Side-chain replacements in an antibody Fv modelled against a bacterial heavy metal transport/detoxification protein

The target was a bacterial heavy metal transport/detoxification protein, or a domain of it, with the sequence: MNQVTFNIEGMHCEACARTIRALLETEPGVKSVDVSFDPGTARILFDPNAANEARLKSRIEKPGYRVVDRAERP

The starting Fv, its heavy (HC) and light (LC) chains each numbered sequentially, was: VH: EVQLVESGGGLVQPKGSLKLSCATSGFTFSDYIMHWVRQAPGKDLEWVARIDSKSYNYATYYAASVKDRITISRDDSQSMLYLEMNSLRSEDTAMYYCVRSTPPSSKILEIFWGQGTTLTVSS VL: EIQMTQTTSSLSASLGDRVTISCRASQDIYGALNWYQQQPDGAVKLLIYYASNLASGVPSRFSGSGSGTDYSLTITNLEQEDIATYFCQQFVLVKFTFGGGTKLEIK

In silico complex, binder last:
């Protein structure tokens, strides 16, 4: 099992966090998702044989949110 | 009292350029996410662009229909929102509204609209 | 993208009546829905936020309800100033989308 935490731009309400969680929970290989609106983060536990970071980022970015690199957050 | 006052609309020729302004007052402008929303005559409301607050690094987002032709920007020191539009087309004819949405820490989405300014692109 | 559908484009009603305007989202929006009143001159005012909360200064004869994909705006005791177009709008995604509007006329 692998874990990743993304910083996410574009959320402006609690309902946004619920939407991102729902999108990620439908992705094969995702075991748990914790999404916070403020600060905007998603922590994802996933099976690396069924999912990967690139696909998880894509699921968040397609509806218009933006995943930013954790190491470069101000 | 919250106020949003748009200006800079008018009649322009196709392929022309225009910069719309929104003067704001009655709130701490730098804390808020700002939008432009437009409505062509007889048509639905259409979201155009968003610029985030300072705490979200002023991130910008654009509707696909206007991407690469417009720029949303803000001046927090003067409490001003802008929309710069280039390569104008007849379909850009609309009432343009300045819209303020939720501060980043709020659990309630409060939305305030300006009175609008009209842009007409001559045929 | 989330499509917002208002199947009724216009309604006629009498003063004092009760009307209900419907709005359907193409997916669950978790109550992240606003209702707006647009006057004939174009002025737009927030009526209901987060599906059911009355905005400041809005008369209590306006109310909102719904969850999931199905939402409603109810206006009771219709008054002349209620002549307007009513829009729903989702705010769950970065791209806001609006319903096509329901024009209310008093006969």
């Amino acid at each position: 099992m692998n874990q990743v935490t993304f910083n996410i731009e574009g959320m402006h309400c609690e309902a946004c966090a619920r939407t991102i969680r729902a999108l990620l929970e439908t992705e094969p290989g995702v075991k748990s998702v914790d999404v916070s609106f403020d600060p905007g983060t998603a922590r994802i536990l996933f099976d690396p044989n069924a999912a990967n970071e690139a696909r998880l980022k894509s699921r968040i970015e397609k509806p218009g949110y933006r995943v930013v690199d954790r190491a470069e957050r101000p | 009292e919250v106020q949003l006052v748009e200006s800079g609309g008018g009649l322009v020729q196709p392929k022309g350029s225009l910069k719309l302004s929104c003067a704001t007052s009655g709130f701490t402008f730098s804390d808020y996410i700002m939008h432009w929303v437009r409505q062509a005559p007889g048509k639905d409301l259409e979201w155009v662009a968003r610029i985030d607050s300072k705490s979200y690094n002023y991130a910008t987002y654009y509707a696909a229909s206007v991407k690469d032709r417009i720029t949303i920007s803000r001046d927090d020191s003067q409490s001003m929102l802008y929309l710069e539009m280039n390569s104008l087309r007849s379909e850009d004819t609309a009432m343009y509204y300045c819209v303020r949405s939720t501060p980043p820490s709020s659990k309630i989405l409060e939305i305030f609209w300006g009175q609008g300014t009209t842009l007409t692109v001559s045929s | 993208e989330i499509q917002m559908t208002q199947t009724t484009s216009s309604l006629s009603a009498s003063l004092g009546d009760r009307v209900t305007i419907s709005c359907r989202a193409s997916q669950d929006i978790y109550g992240a829905l606003n209702w707006y009143q647009q006057q004939p001159d174009g002025a737009v005012k927030l009526l209901i936020y987060y599906a059911s909360n009355l905005a400041s200064g809005v008369p209590s004869r306006f109310s909102g309800s719904g969850s999931g994909t199905d939402y409603s705006l109810t206006i009771t005791n219709l008054e002349q100033e209620d002549i307007a177009t009513y829009f729903c709008q989702q705010f769950v995604l970065v791209k806001f989308t609006f319903g096509g509007g329901t024009k209310l006329e008093i006969k």

All structures and changes in binding described here were predicted by computation, and none was measured.

In the first round, LC Y30F/F96P was predicted to leave the stability of the complex essentially unchanged. Neither version could be placed reliably on the target, so no contacts could be compared. The starting design remained the reference, the best design so far.

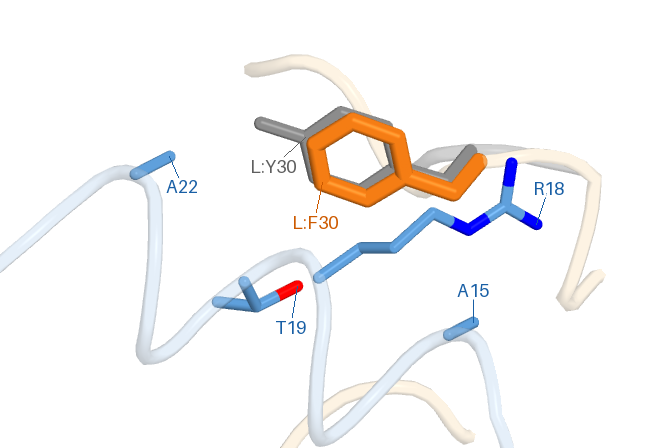
LC Y30F near target A15, R18, T19 and A22, with the old side chain gray, the new one orange and target residues blue. Each close-up shows one of several predicted models, with close polar atoms joined by dashes; the text goes by what most predictions agree on, which may be fewer bonds.

HC I33V/A59N/S105K with LC L93A was predicted to stabilize the complex and became the reference. A defined pose emerged, with HC V33 against target H12 and LC A93 against target P63. HC N59 formed a hydrogen bond to target E9, and HC K105 a salt bridge to target D38. Smaller nonpolar groups and polar partners for the acids plausibly suited these loops, but their contributions could not be separated.

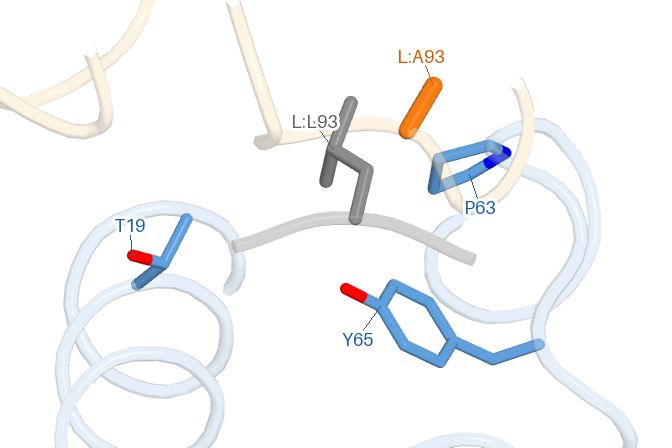
LC L93A with target T19, P63 and Y65.

The next round, HC V33I/P103W/S106N with LC I29V, was predicted to destabilize the complex. HC I33 and W103 both lay against target H12, while HC N106 lost the serine's faint contacts and LC V29 stayed peripheral. Elsewhere, the hydrogen bond from LC Y30 to target R59 disappeared, as did LC packing at target A15. Added bulk around the histidine may have shifted the fit.

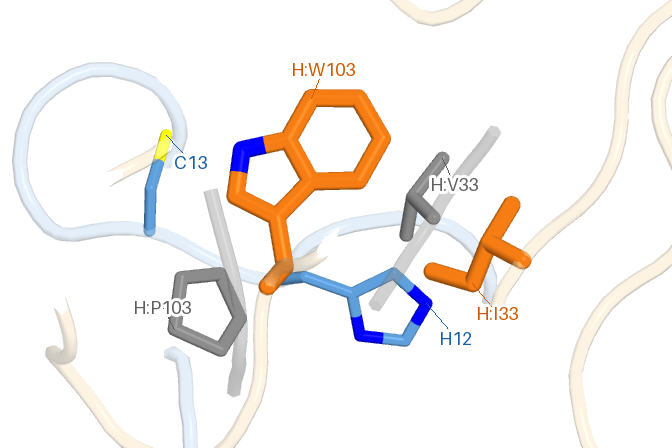
HC V33I/P103W with target H12 and C13.

Tested alone, HC S106D was also predicted to destabilize the complex. The serine in CDR-H3 had only grazed target C13, E14 and F37, and the aspartate made no lasting contact. So small a change in contacts did little to explain the result.

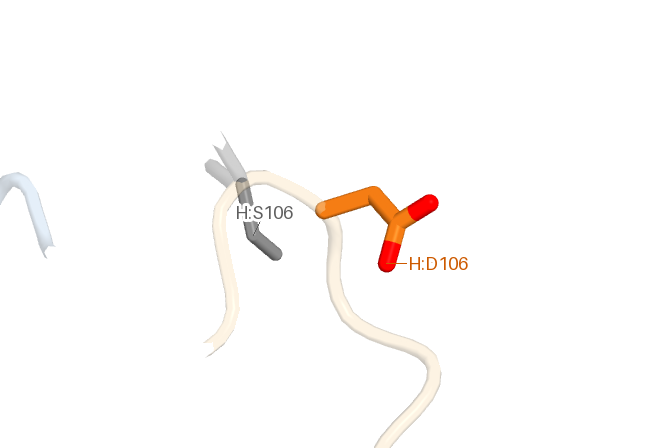
HC S106D, with no target residue near enough to be drawn.

For HC R50Q/Y56M/T102N with LC V94F, strong destabilization was predicted, and the pose became indeterminate. HC R50 had hydrogen-bonded to the backbone of target G10, and HC Y56 and T102 had rested against target H12 and C13. LC V94 had shared a backbone hydrogen bond with target P63 while contacting G64 and Y65. With several anchors altered together, none could be singled out.

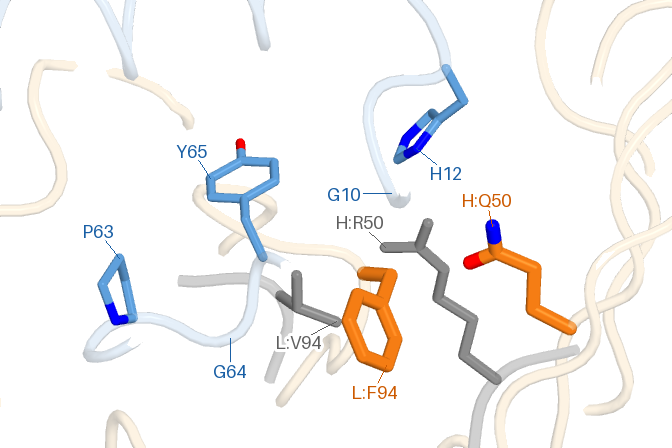
LC V94F and HC R50Q with target G10, H12, P63, G64 and Y65.

HC S55K/L109M was predicted to stabilize the complex greatly and was adopted as the reference. In CDR-H2, the lysine formed a salt bridge with target D38, where serine had made no stable contact. In CDR-H3, the methionine settled against target A15, whereas leucine had only brushed C13. HC P104 also gained a backbone hydrogen bond with target E14, and LC Y50 one to the backbone of target T19. Charge pairing and a flexible nonpolar side chain may both have helped.

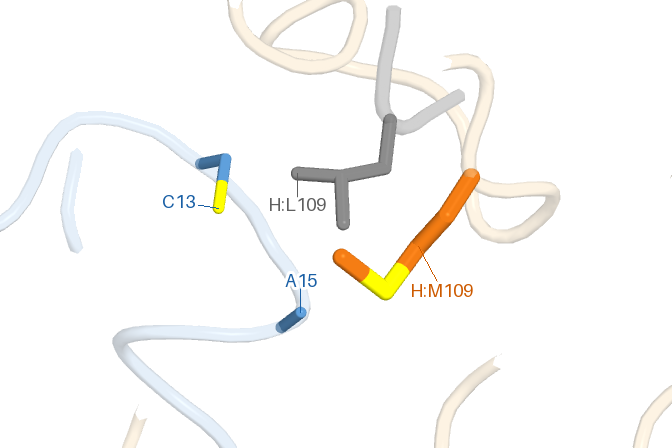
HC L109M with target C13 and A15.

Combining HC P104S with LC Y50R was predicted to destabilize the complex severely. The serine lost the proline's packing against target F37 and its backbone bond with target E14, perhaps because the loop became less rigid. In CDR-L2, the arginine retained a hydrogen bond to target T19 but gave up the tyrosine's contact with A15 and its bond to the T19 backbone. It also placed a positive charge beside target R18, a probable source of repulsion.

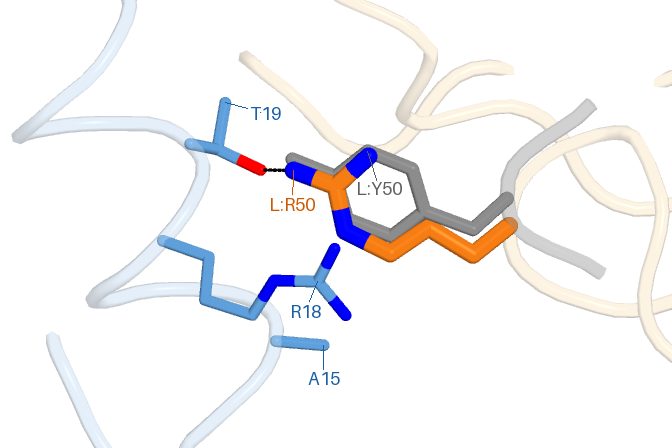
LC Y50R with target A15, R18 and T19.

A large destabilization was likewise predicted for HC S106G with LC Y30F. Glycine skimmed target E14 much as serine had. The phenylalanine in CDR-L1 still covered target A22, L23 and T26, but without a hydroxyl it could not hydrogen-bond to target R59. That loss, or a looser CDR-H3, might have been responsible, since HC M109 also left target A15.

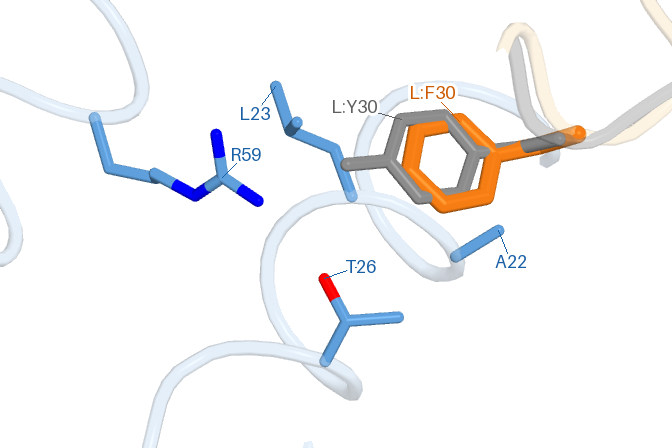
LC Y30F with target A22, L23, T26 and R59.

LC K95Y was predicted to stabilize the complex and was carried into the reference. Both lysine and tyrosine at this CDR-L3 position made only marginal contact with target P63, so local contacts did not explain the gain. The effect may have been indirect, as HC Y56 acquired a hydrogen bond to the backbone of target F37.

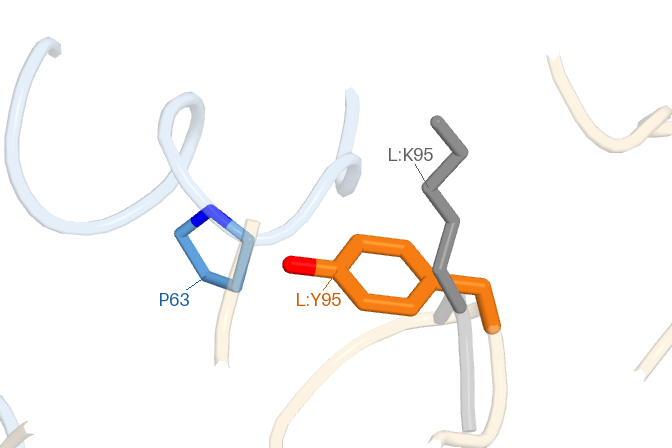
LC K95Y with target P63.

HC V33I with LC Y30F/V92A/A93L was predicted to destabilize the complex markedly. The pose shifted, and although HC I33 remained against target H12, LC F30 moved toward target R18 and T19 with no bond to R59. LC A92 bonded through its backbone to target T19 instead of Y65, and the larger LC L93 spread across target T19, P63 and Y65. The new contacts apparently did not offset those lost at target C13, E14 and F37.

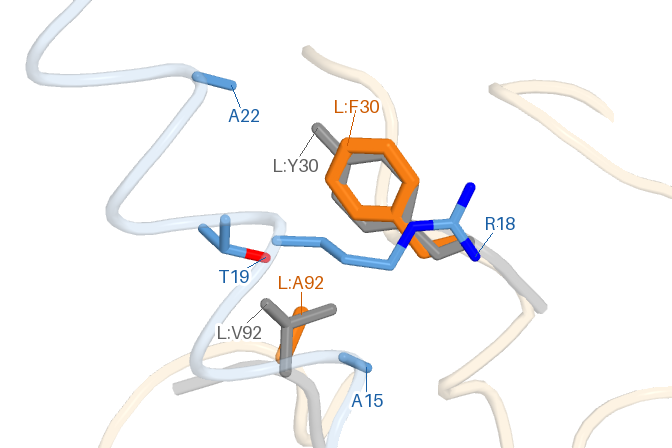
LC Y30F/V92A with target A15, R18, T19 and A22, the old binder superimposed on the new pose.

The conservative replacement LC F91Y was predicted to destabilize the complex. The phenylalanine in CDR-L3 had packed against helical target A15, whereas tyrosine only glanced off target T19 and Y65. LC Y50 also lost its hydrogen bonds to target T19. The site seemed to accommodate a nonpolar ring better than one bearing a hydroxyl.

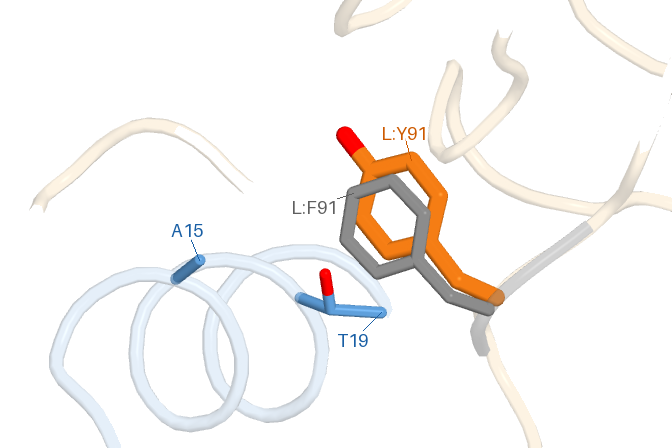
LC F91Y with target A15 and T19.

At the same position, LC F91P was predicted to destabilize the complex far more. Proline made no persistent target contact, and HC M109 and T102 came away from target A15 and C13. Both variants thus lost the contact with the alanine, and removing the aromatic ring altogether probably also deprived the neighbouring loops of support.

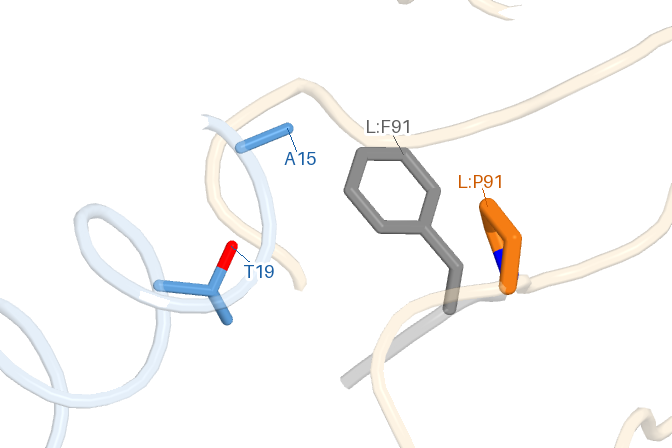
LC F91P with target A15 and T19.

Destabilization was also predicted for LC Y30S. Serine only brushed target A22 and T26, losing both the tyrosine's packing along the helix and its bond to target R59. The bond from HC Y56 to target F37 vanished too. A hydroxyl was evidently insufficient without the ring that gave it reach.

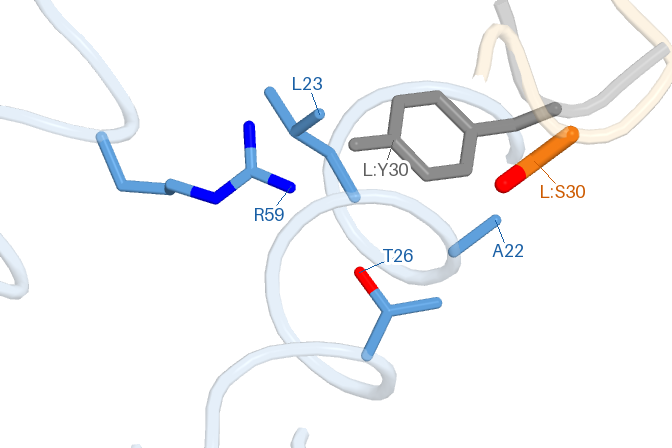
LC Y30S with target A22, L23, T26 and R59.

HC S101N with LC I29T/V92N/A93I was predicted to destabilize the complex substantially. HC N101 lost a faint contact with target H12, and LC T29 remained marginal. LC N92 lacked the valine's packing at target T19 and its backbone bond to Y65, while LC I93 exchanged target P63 for G10, M11, C16 and Y65. The bulkier isoleucine may have reseated the binder, which also lost contacts at target H12 and F37.

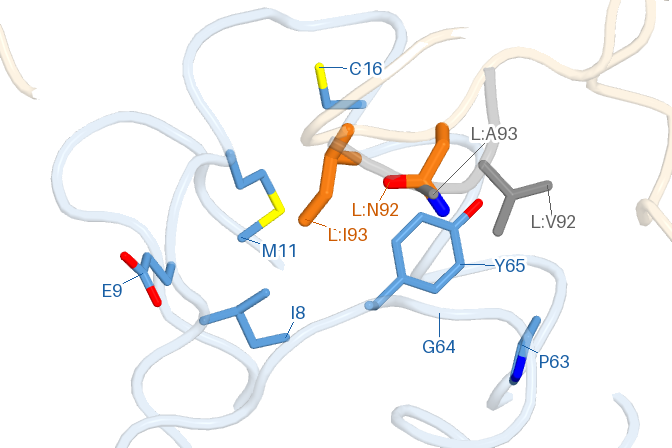
LC A93I/V92N with target I8, E9, M11, C16, P63, G64 and Y65, the old binder superimposed on the new pose.

With LC Y30F/Y95K, the prediction was again one of strong destabilization. LC F30 kept its helical packing but not the bond to target R59. Restoring LC K95 changed little locally, although the bond between HC Y56 and target F37 was lost. Because the drop exceeded the earlier gain from LC K95Y, the missing hydroxyl at LC position 30 probably added a cost of its own.

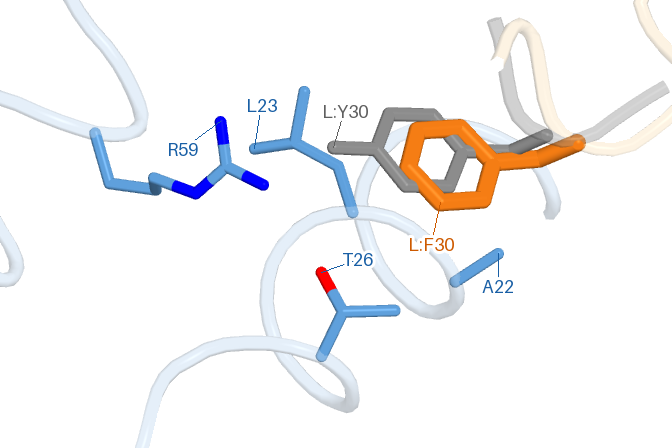
LC Y30F with target A22, L23, T26 and R59.

HC Y56V with LC Y95M was predicted to destabilize the complex. The valine in CDR-H2 preserved neither the tyrosine's packing against target H12 nor its bond to the F37 backbone, presumably being too short and lacking a donor. LC M95 lost a marginal contact with target P63, and its share of the effect was unresolved.

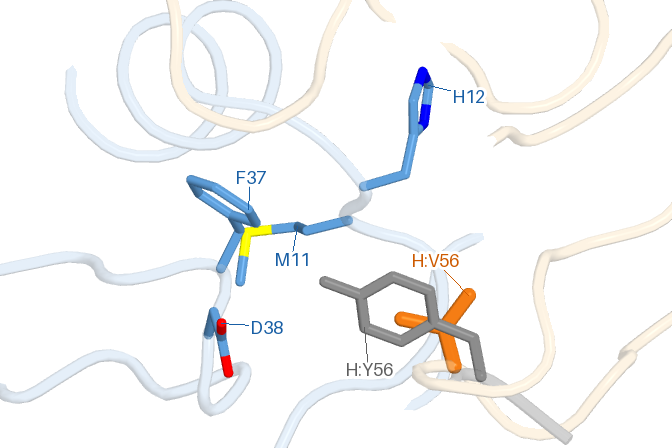
HC Y56V with target M11, H12, F37 and D38.

Pronounced destabilization was predicted for HC Y56E/S101R. The glutamate still reached target H12, but a carboxylate could not donate the tyrosine's hydrogen bond to target F37. The arginine made only light contacts with target H12, C13 and C16, while CDR-H3 lost its hold on target C13, E14 and A15. Either replacement could have disturbed the fit.

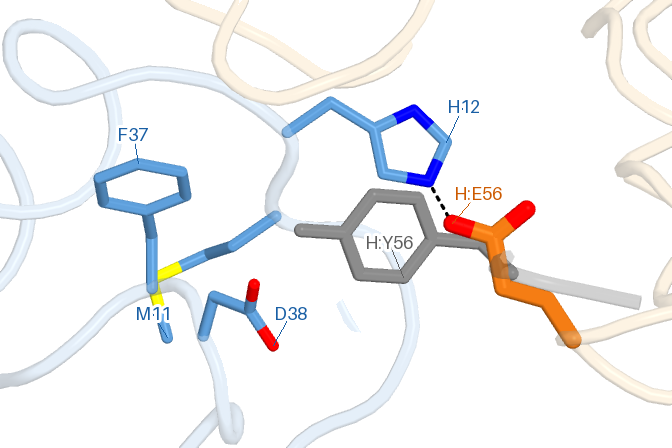
HC Y56E with target M11, H12, F37 and D38.

The best design overall was the reference established by LC K95Y, carrying HC I33V/S55K/A59N/S105K/L109M and LC L93A/K95Y. It had a confidently modelled interface and was predicted to form a far more stable complex than the starting Fv.

Its sequence was: VH: EVQLVESGGGLVQPKGSLKLSCATSGFTFSDYVMHWVRQAPGKDLEWVARIDSKKYNYNTYYAASVKDRITISRDDSQSMLYLEMNSLRSEDTAMYYCVRSTPPKSKIMEIFWGQGTTLTVSS VL: EIQMTQTTSSLSASLGDRVTISCRASQDIYGALNWYQQQPDGAVKLLIYYASNLASGVPSRFSGSGSGTDYSLTITNLEQEDIATYFCQQFVAVYFTFGGGTKLEIK

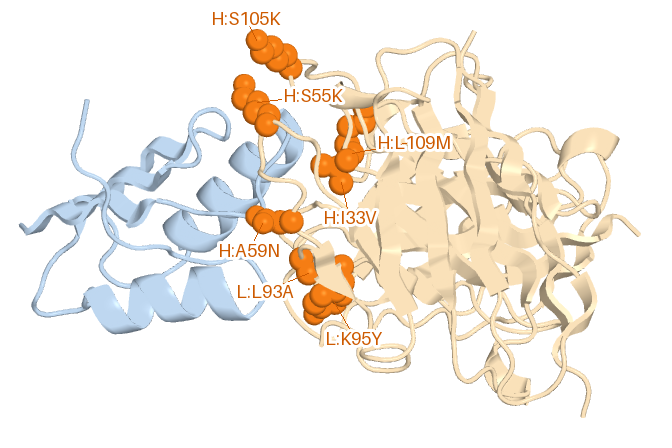
The final complex, with the target pale blue, the binder pale orange and side chains differing from the start shown as orange spheres.

Along the target helix, the predictions favored aromatic LC residues: Y30 to cover target A22, L23 and T26 and bond to R59, Y50 to engage target R18 and T19, and F91 to meet target A15 alongside HC M109. At the target loop from P63 to Y65, they favored the compact nonpolar LC V92, A93 and V94, with tyrosine at LC position 95. On the HC side, the preferred arrangement set R50 at the target G10 backbone, V33 and Y56 around target H12, T102 at target C13, P104 at target E14 and F37, and the positive K55 opposite target D38.

The predictions disfavored replacing LC Y30 with serine, LC F91 with tyrosine or proline, and HC S106 with aspartate. With less certainty, since these replacements came in combinations, they also argued against a positive charge beside target R18, added bulk at HC position 33 or LC position 93, and loss of HC Y56, HC P104 or the LC Y30 hydroxyl.